User: How does this starting antibody Fv sit on its target, a Bacteroidota glycosidase?

Target: MNWSQAINASLSETENHFIFHGAVNCFTYLGKEIVHRRKIVKTKNKPEWVVEDEMLHMPEGMTMRQLWHSPNEKVRFFSPFIEPKTKKGWRLLYYGVKEPTLQTEFCSSDHKVETTIAVL

Starting design: VH: EVQLVESGGGLVRPGRSLRLSCTVSGFTFSDSHMSWVRQAPGKGLEWISFIRSEAYNYTKEYAASVKGRFTISRDDSKNIAYLQMNSLKTEDTAVYYCTRDIDTFEVDPNSENAGVWGQGTTVTVSS VL: DIQMTQSPSSLSASVGDRVTITCRTSQDIIHKAAWYQQKPGKAPKLLIFDAFKLQTGVPSRFSGSGSGTVFTLTISSLQPEDFAAYYCQQNARFPWTFGQGTRLEIK

Expert: All structures here, and all gains, losses and ties, are computed rather than measured. Numbering is sequential along the heavy chain (HC), light chain (LC) and target.

The Fv lies across several strands and neighboring loops. HC Tyr56 hydrogen-bonds to target Glu54, and HC Phe105 lies over target Arg37 and nearby residues. LC Ile30 meets target Val50, Pro80 and Phe81, while LC Phe52 covers target His17, Ile19 and Val41.

User: What does LC K32N/R93I do?

Expert: It ranks far lower than the start, with no reliable placement. LC Lys32 in CDR-L1 forms salt bridges with target Glu52 and Glu114, which neutral asparagine cannot keep. LC Arg93 only grazes target Phe81, but either replacement could contribute.

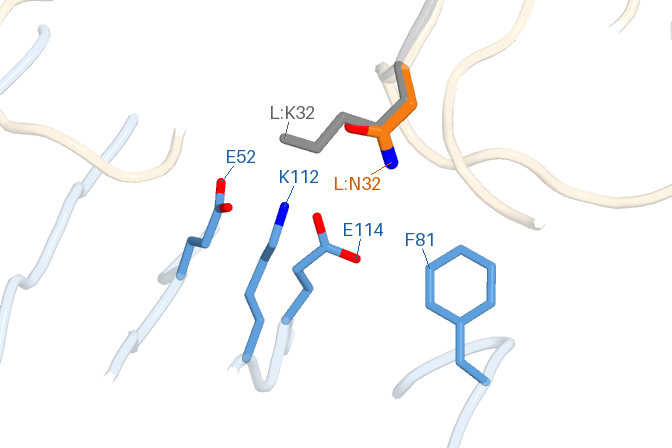
LC K32N on the earlier pose near target Glu52 and Glu114, with the old side chain gray, the new orange and the target blue. Dashes in these pictures mark polar contacts in a single prediction; the text goes by what most predictions agree on, which may be fewer bonds.

User: And LC I29E/F52Q?

Expert: Computed binding goes down sharply, and the pose becomes uncertain. Polar glutamine probably suits the largely hydrophobic patch under LC Phe52 poorly. LC Ile29 hardly reaches target Phe81, though a charge there might disturb CDR-L1.

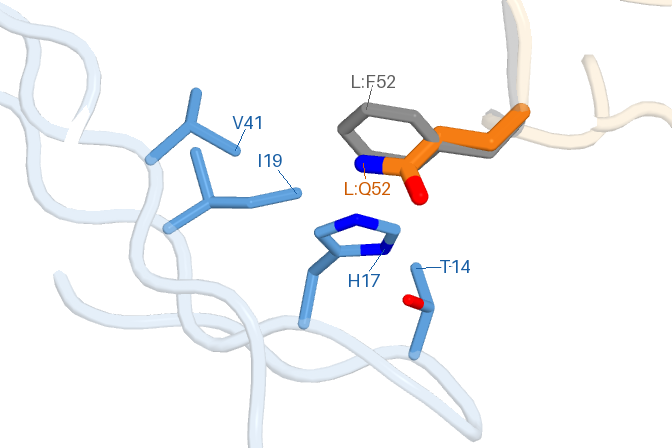
LC F52Q on the earlier pose, with target His17, Ile19 and Val41.

User: What about HC D108F with LC I30F?

Expert: This mutant is computed to be strongly unfavorable, without a dependable pose. HC Asp108 just brushes target Ser10, whereas LC Ile30 nestles against target Val50, Pro80 and Phe81, where a rigid ring may not fit.

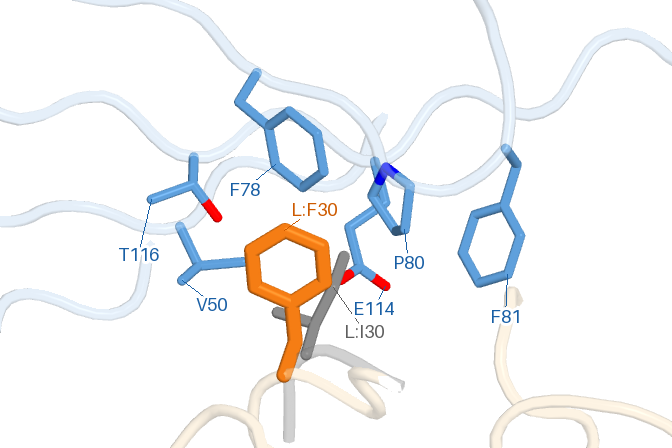
LC I30F beside target Val50, Pro80 and Phe81.

User: How does HC E106F with LC A92G fare?

Expert: It ranks much lower and cannot be placed reliably. HC Glu106 skims target His21, and LC Ala92 rests on target Phe81. Glycine removes that methyl contact and may loosen CDR-L3, but the effects cannot be separated.

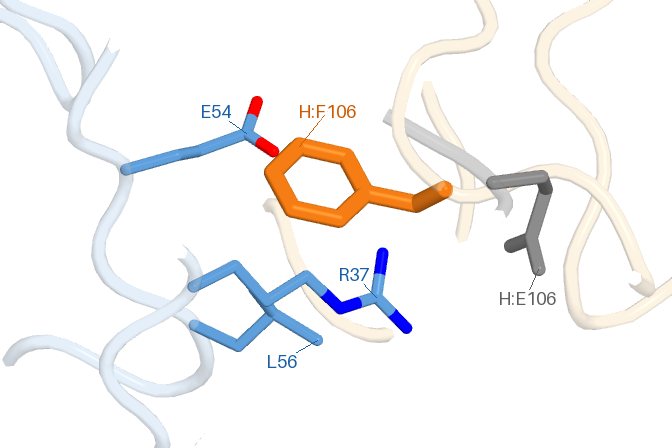
HC E106F on the earlier pose, with target Arg37, Glu54 and Leu56.

User: And HC Y56M/F105Q?

Expert: The pair is predicted to weaken binding greatly, leaving the docking unresolved. Two rings go at once: HC Tyr56 against target Glu54, Leu56 and His111, and HC Phe105 across target Arg37 to Lys39, Glu52 and Glu54. Flexible side chains may not replace that much packing.

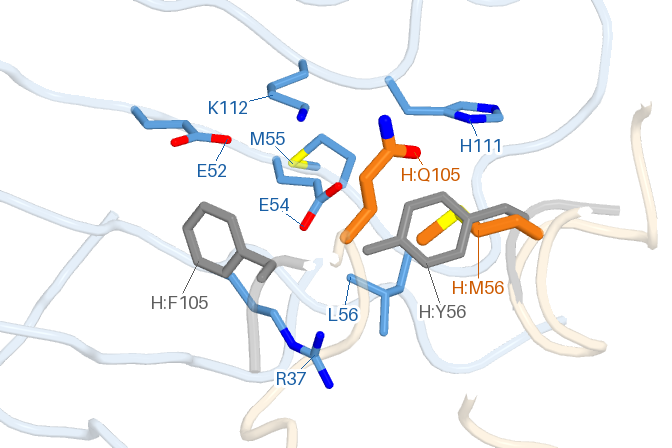
HC Y56M/F105Q on the earlier pose, with target Arg37, Glu54 and Leu56.

User: What about HC D103N with LC D50R?

Expert: Computed binding goes down steeply, with no trustworthy pose. Two salt bridges are given up, HC Asp103 to target Lys112 and LC Asp50 to target Lys39. The arginine would probably also repel Lys39.

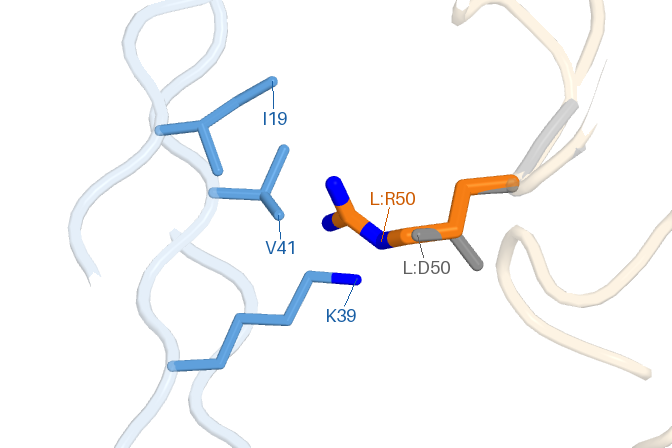
LC D50R on the earlier pose, near target Lys39.

User: And HC E106K with LC K53M?

Expert: This is predicted to improve binding and becomes the incumbent. HC Lys106 makes a backbone hydrogen bond to target His21, which the glutamate only skimmed. LC Met53 in CDR-L2 keeps the lysine's contact with target Ile19 and adds Thr14, plausibly because an uncharged chain suits that surface. Target Glu114 trades its salt bridge with LC Lys32 for one with LC Arg93. Neither replacement can be credited alone.

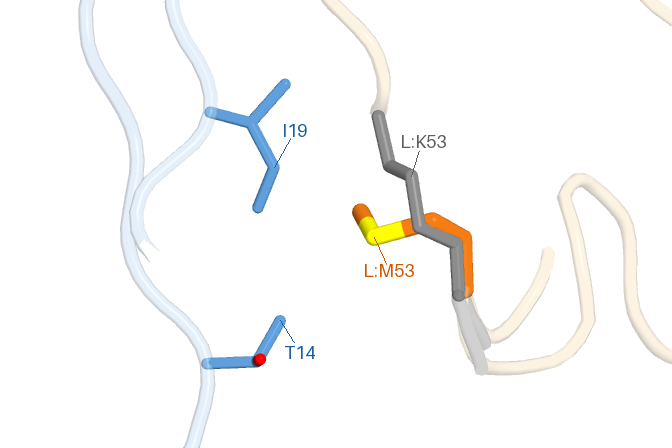
LC K53M beside target Thr14 and Ile19.

User: What does LC I30F/A92K do on that background?

Expert: It ranks far below the incumbent, and its placement is doubtful. LC Ile30 and Ala92 both touch target Phe81, so enlarging them may crowd it.

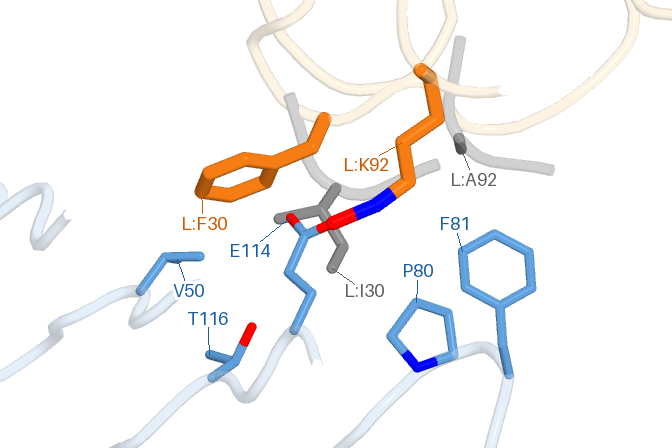
LC I30F/A92K with target Val50, Pro80 and Phe81.

User: And LC D28N/F52M?

Expert: A large weakening of binding is predicted. LC Asn28 touches target Pro80 just as the aspartate does. LC Met52, however, retains only target His17, losing Ile19 and Val41, which makes the missing ring the likelier cause.

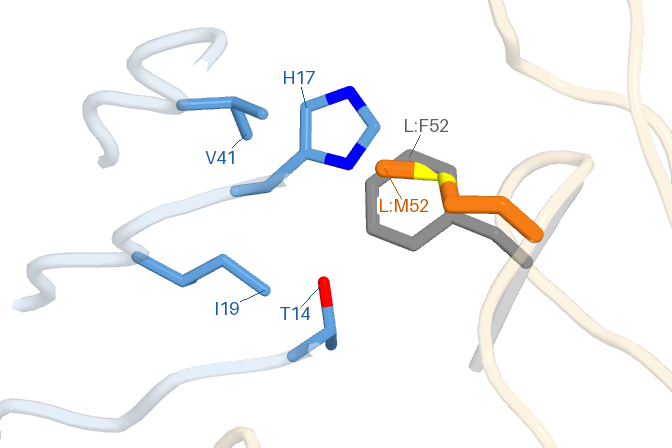
LC F52M with target His17, Ile19 and Val41.

User: How about HC Y56I with LC I29P?

Expert: Computed binding is about unchanged, so the incumbent stays. HC Ile56 in CDR-H2 keeps the packing on target Leu56 and His111 but drops the tyrosine's hydrogen bonds to Arg37 and Glu54. LC Pro29 stays peripheral, while LC Gln27 gains a possibly compensating hydrogen bond to target Pro80's backbone.

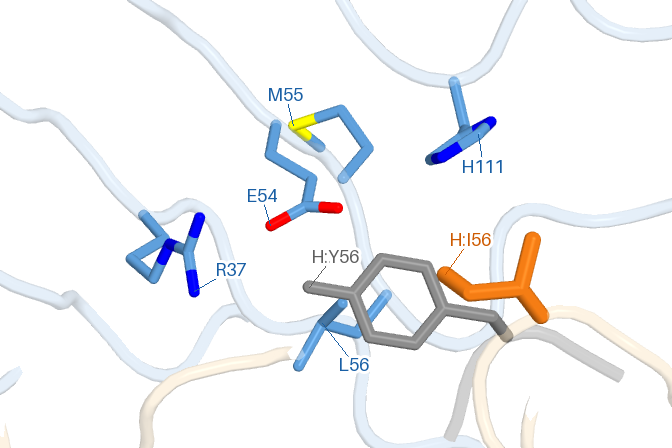
HC Y56I with target Arg37, Glu54, Leu56 and His111.

User: And LC K32R/F52L?

Expert: The mutant is computed to be highly unfavorable, with no settled pose. LC Lys32 pairs with target Glu52 but lies near Lys39 and Lys112. Arginine brings more bulk with the same charge, while leucine probably covers less of LC Phe52's patch.

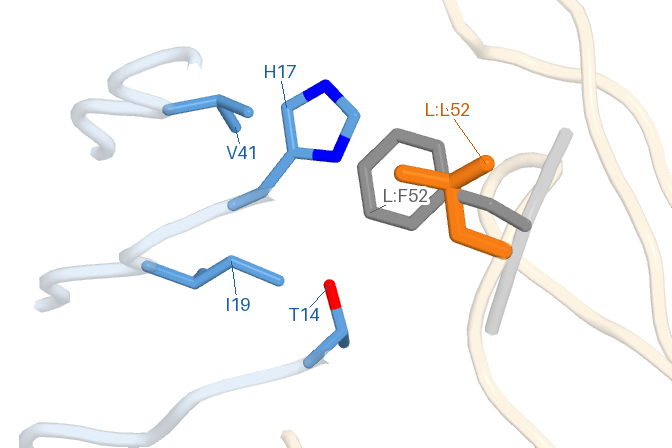
LC F52L with target His17, Ile19 and Val41.

User: What about LC I30M/F52L?

Expert: It ranks lower. LC Met30 reaches target Thr115 and Thr116 but leaves Val50. LC Leu52 holds only target His17, again suggesting that the flat ring is needed to span Ile19 and Val41.

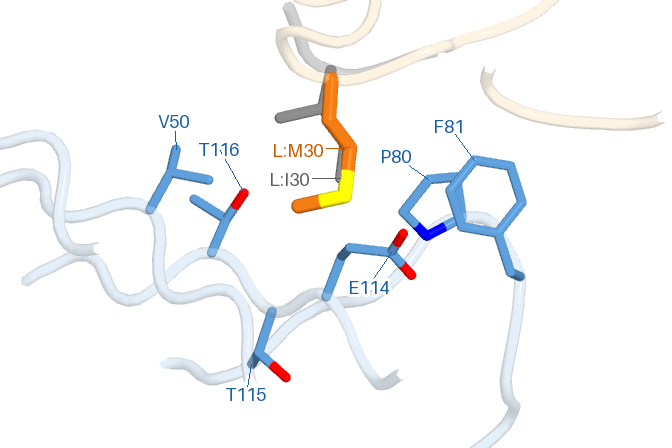
LC I30M with target Val50, Phe81, Thr115 and Thr116.

User: And HC Y56K with LC K32Y?

Expert: This pair is predicted to strengthen binding and takes over as incumbent. HC Lys56 still packs on target Leu56, and it turns the hydrogen bond to Glu54 into a salt bridge while bonding to the backbones of Met55 and Asp110. LC Tyr32 hydrogen-bonds to target Glu52 and lies against Glu114, probably also relieving repulsion from Lys39 and Lys112. Each replacement's share is unknown.

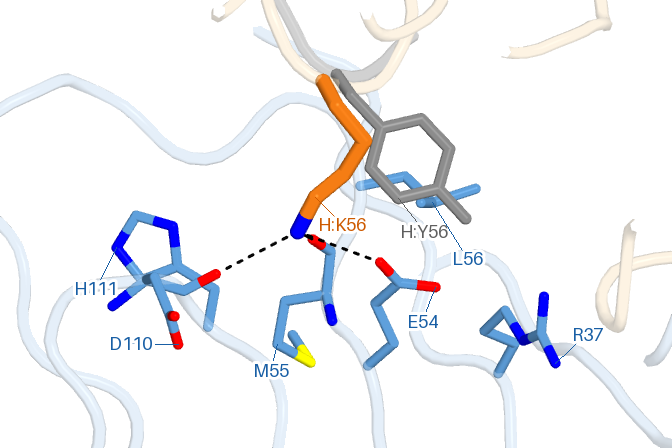
HC Y56K with target Glu54, Met55, Leu56 and Asp110.

User: What does HC T104K with LC R93N do?

Expert: It is predicted to impair binding severely, and no reliable pose emerges. HC Thr104 in CDR-H3 hydrogen-bonds to target Glu52, and lysine may be too long there. Asparagine may also lose LC Arg93's packing on target Phe81.

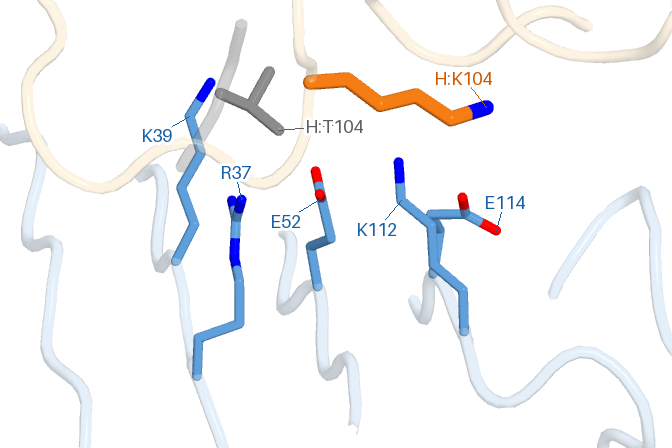
HC T104K on the earlier pose, with target Lys39, Glu52 and Lys112.

User: And HC T104G with LC M53S?

Expert: Computed binding goes down a long way, and the pose changes. Neither new residue keeps a consistent target contact. Losing HC Thr104's bond to target Glu52 and LC Met53's packing on Thr14 and Ile19 plausibly unseats the Fv.

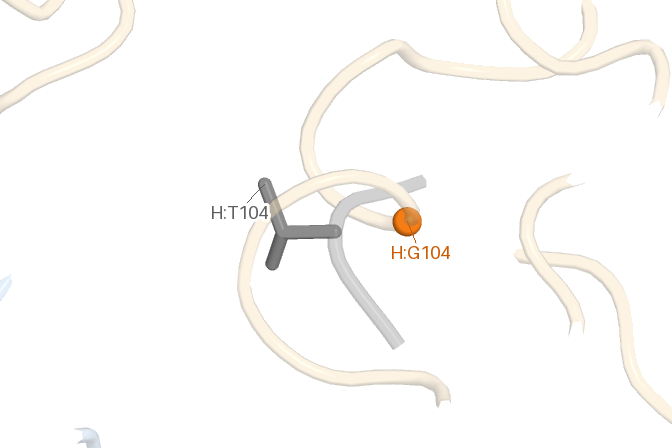
HC T104G, with the old binder laid onto the new pose and no target residue near enough to draw.

User: Which design comes out best?

Expert: The one carrying HC Y56K/E106K and LC K32Y/K53M, which ranks far higher than the start and has a confidently predicted interface.

Final design: VH: EVQLVESGGGLVRPGRSLRLSCTVSGFTFSDSHMSWVRQAPGKGLEWISFIRSEAKNYTKEYAASVKGRFTISRDDSKNIAYLQMNSLKTEDTAVYYCTRDIDTFKVDPNSENAGVWGQGTTVTVSS VL: DIQMTQSPSSLSASVGDRVTITCRTSQDIIHYAAWYQQKPGKAPKLLIFDAFMLQTGVPSRFSGSGSGTVFTLTISSLQPEDFAAYYCQQNARFPWTFGQGTRLEIK

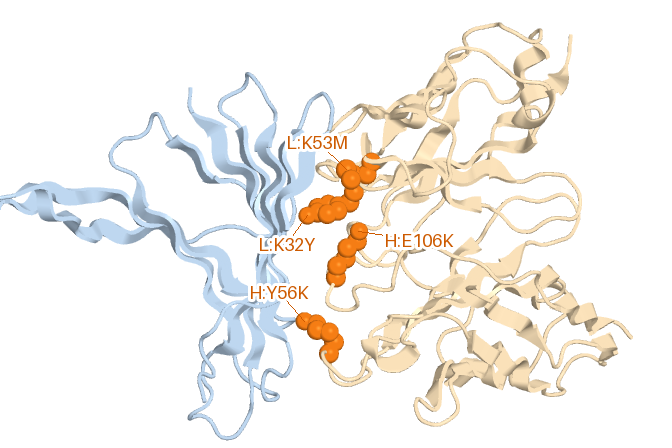
The final complex, target pale blue and binder pale orange, with side chains differing from the start as orange spheres.

User: What does this target want from a binder?

Expert: The predictions favor hydrophobic packing around a charged center, though the paired replacements make single-position lessons inferences. Phenylalanine at LC 52 and methionine at LC 53 cover the region around target Ile19. Isoleucine at LC 30 and a small alanine at LC 92 suit target Phe81, and HC Phe105 lies on target Arg37 and Leu56.

Among the charges, the predictions favor lysine at HC 56 for target Glu54, aspartate at LC 50 for target Lys39, and neutral hydroxyls at LC 32 and HC 104 for target Glu52. HC Lys106 is carried along, though its contact does not persist.

They argue against removing the ring at LC 52, adding bulk at LC 30, losing the threonine at HC 104, or placing positive charge close to target Lys39.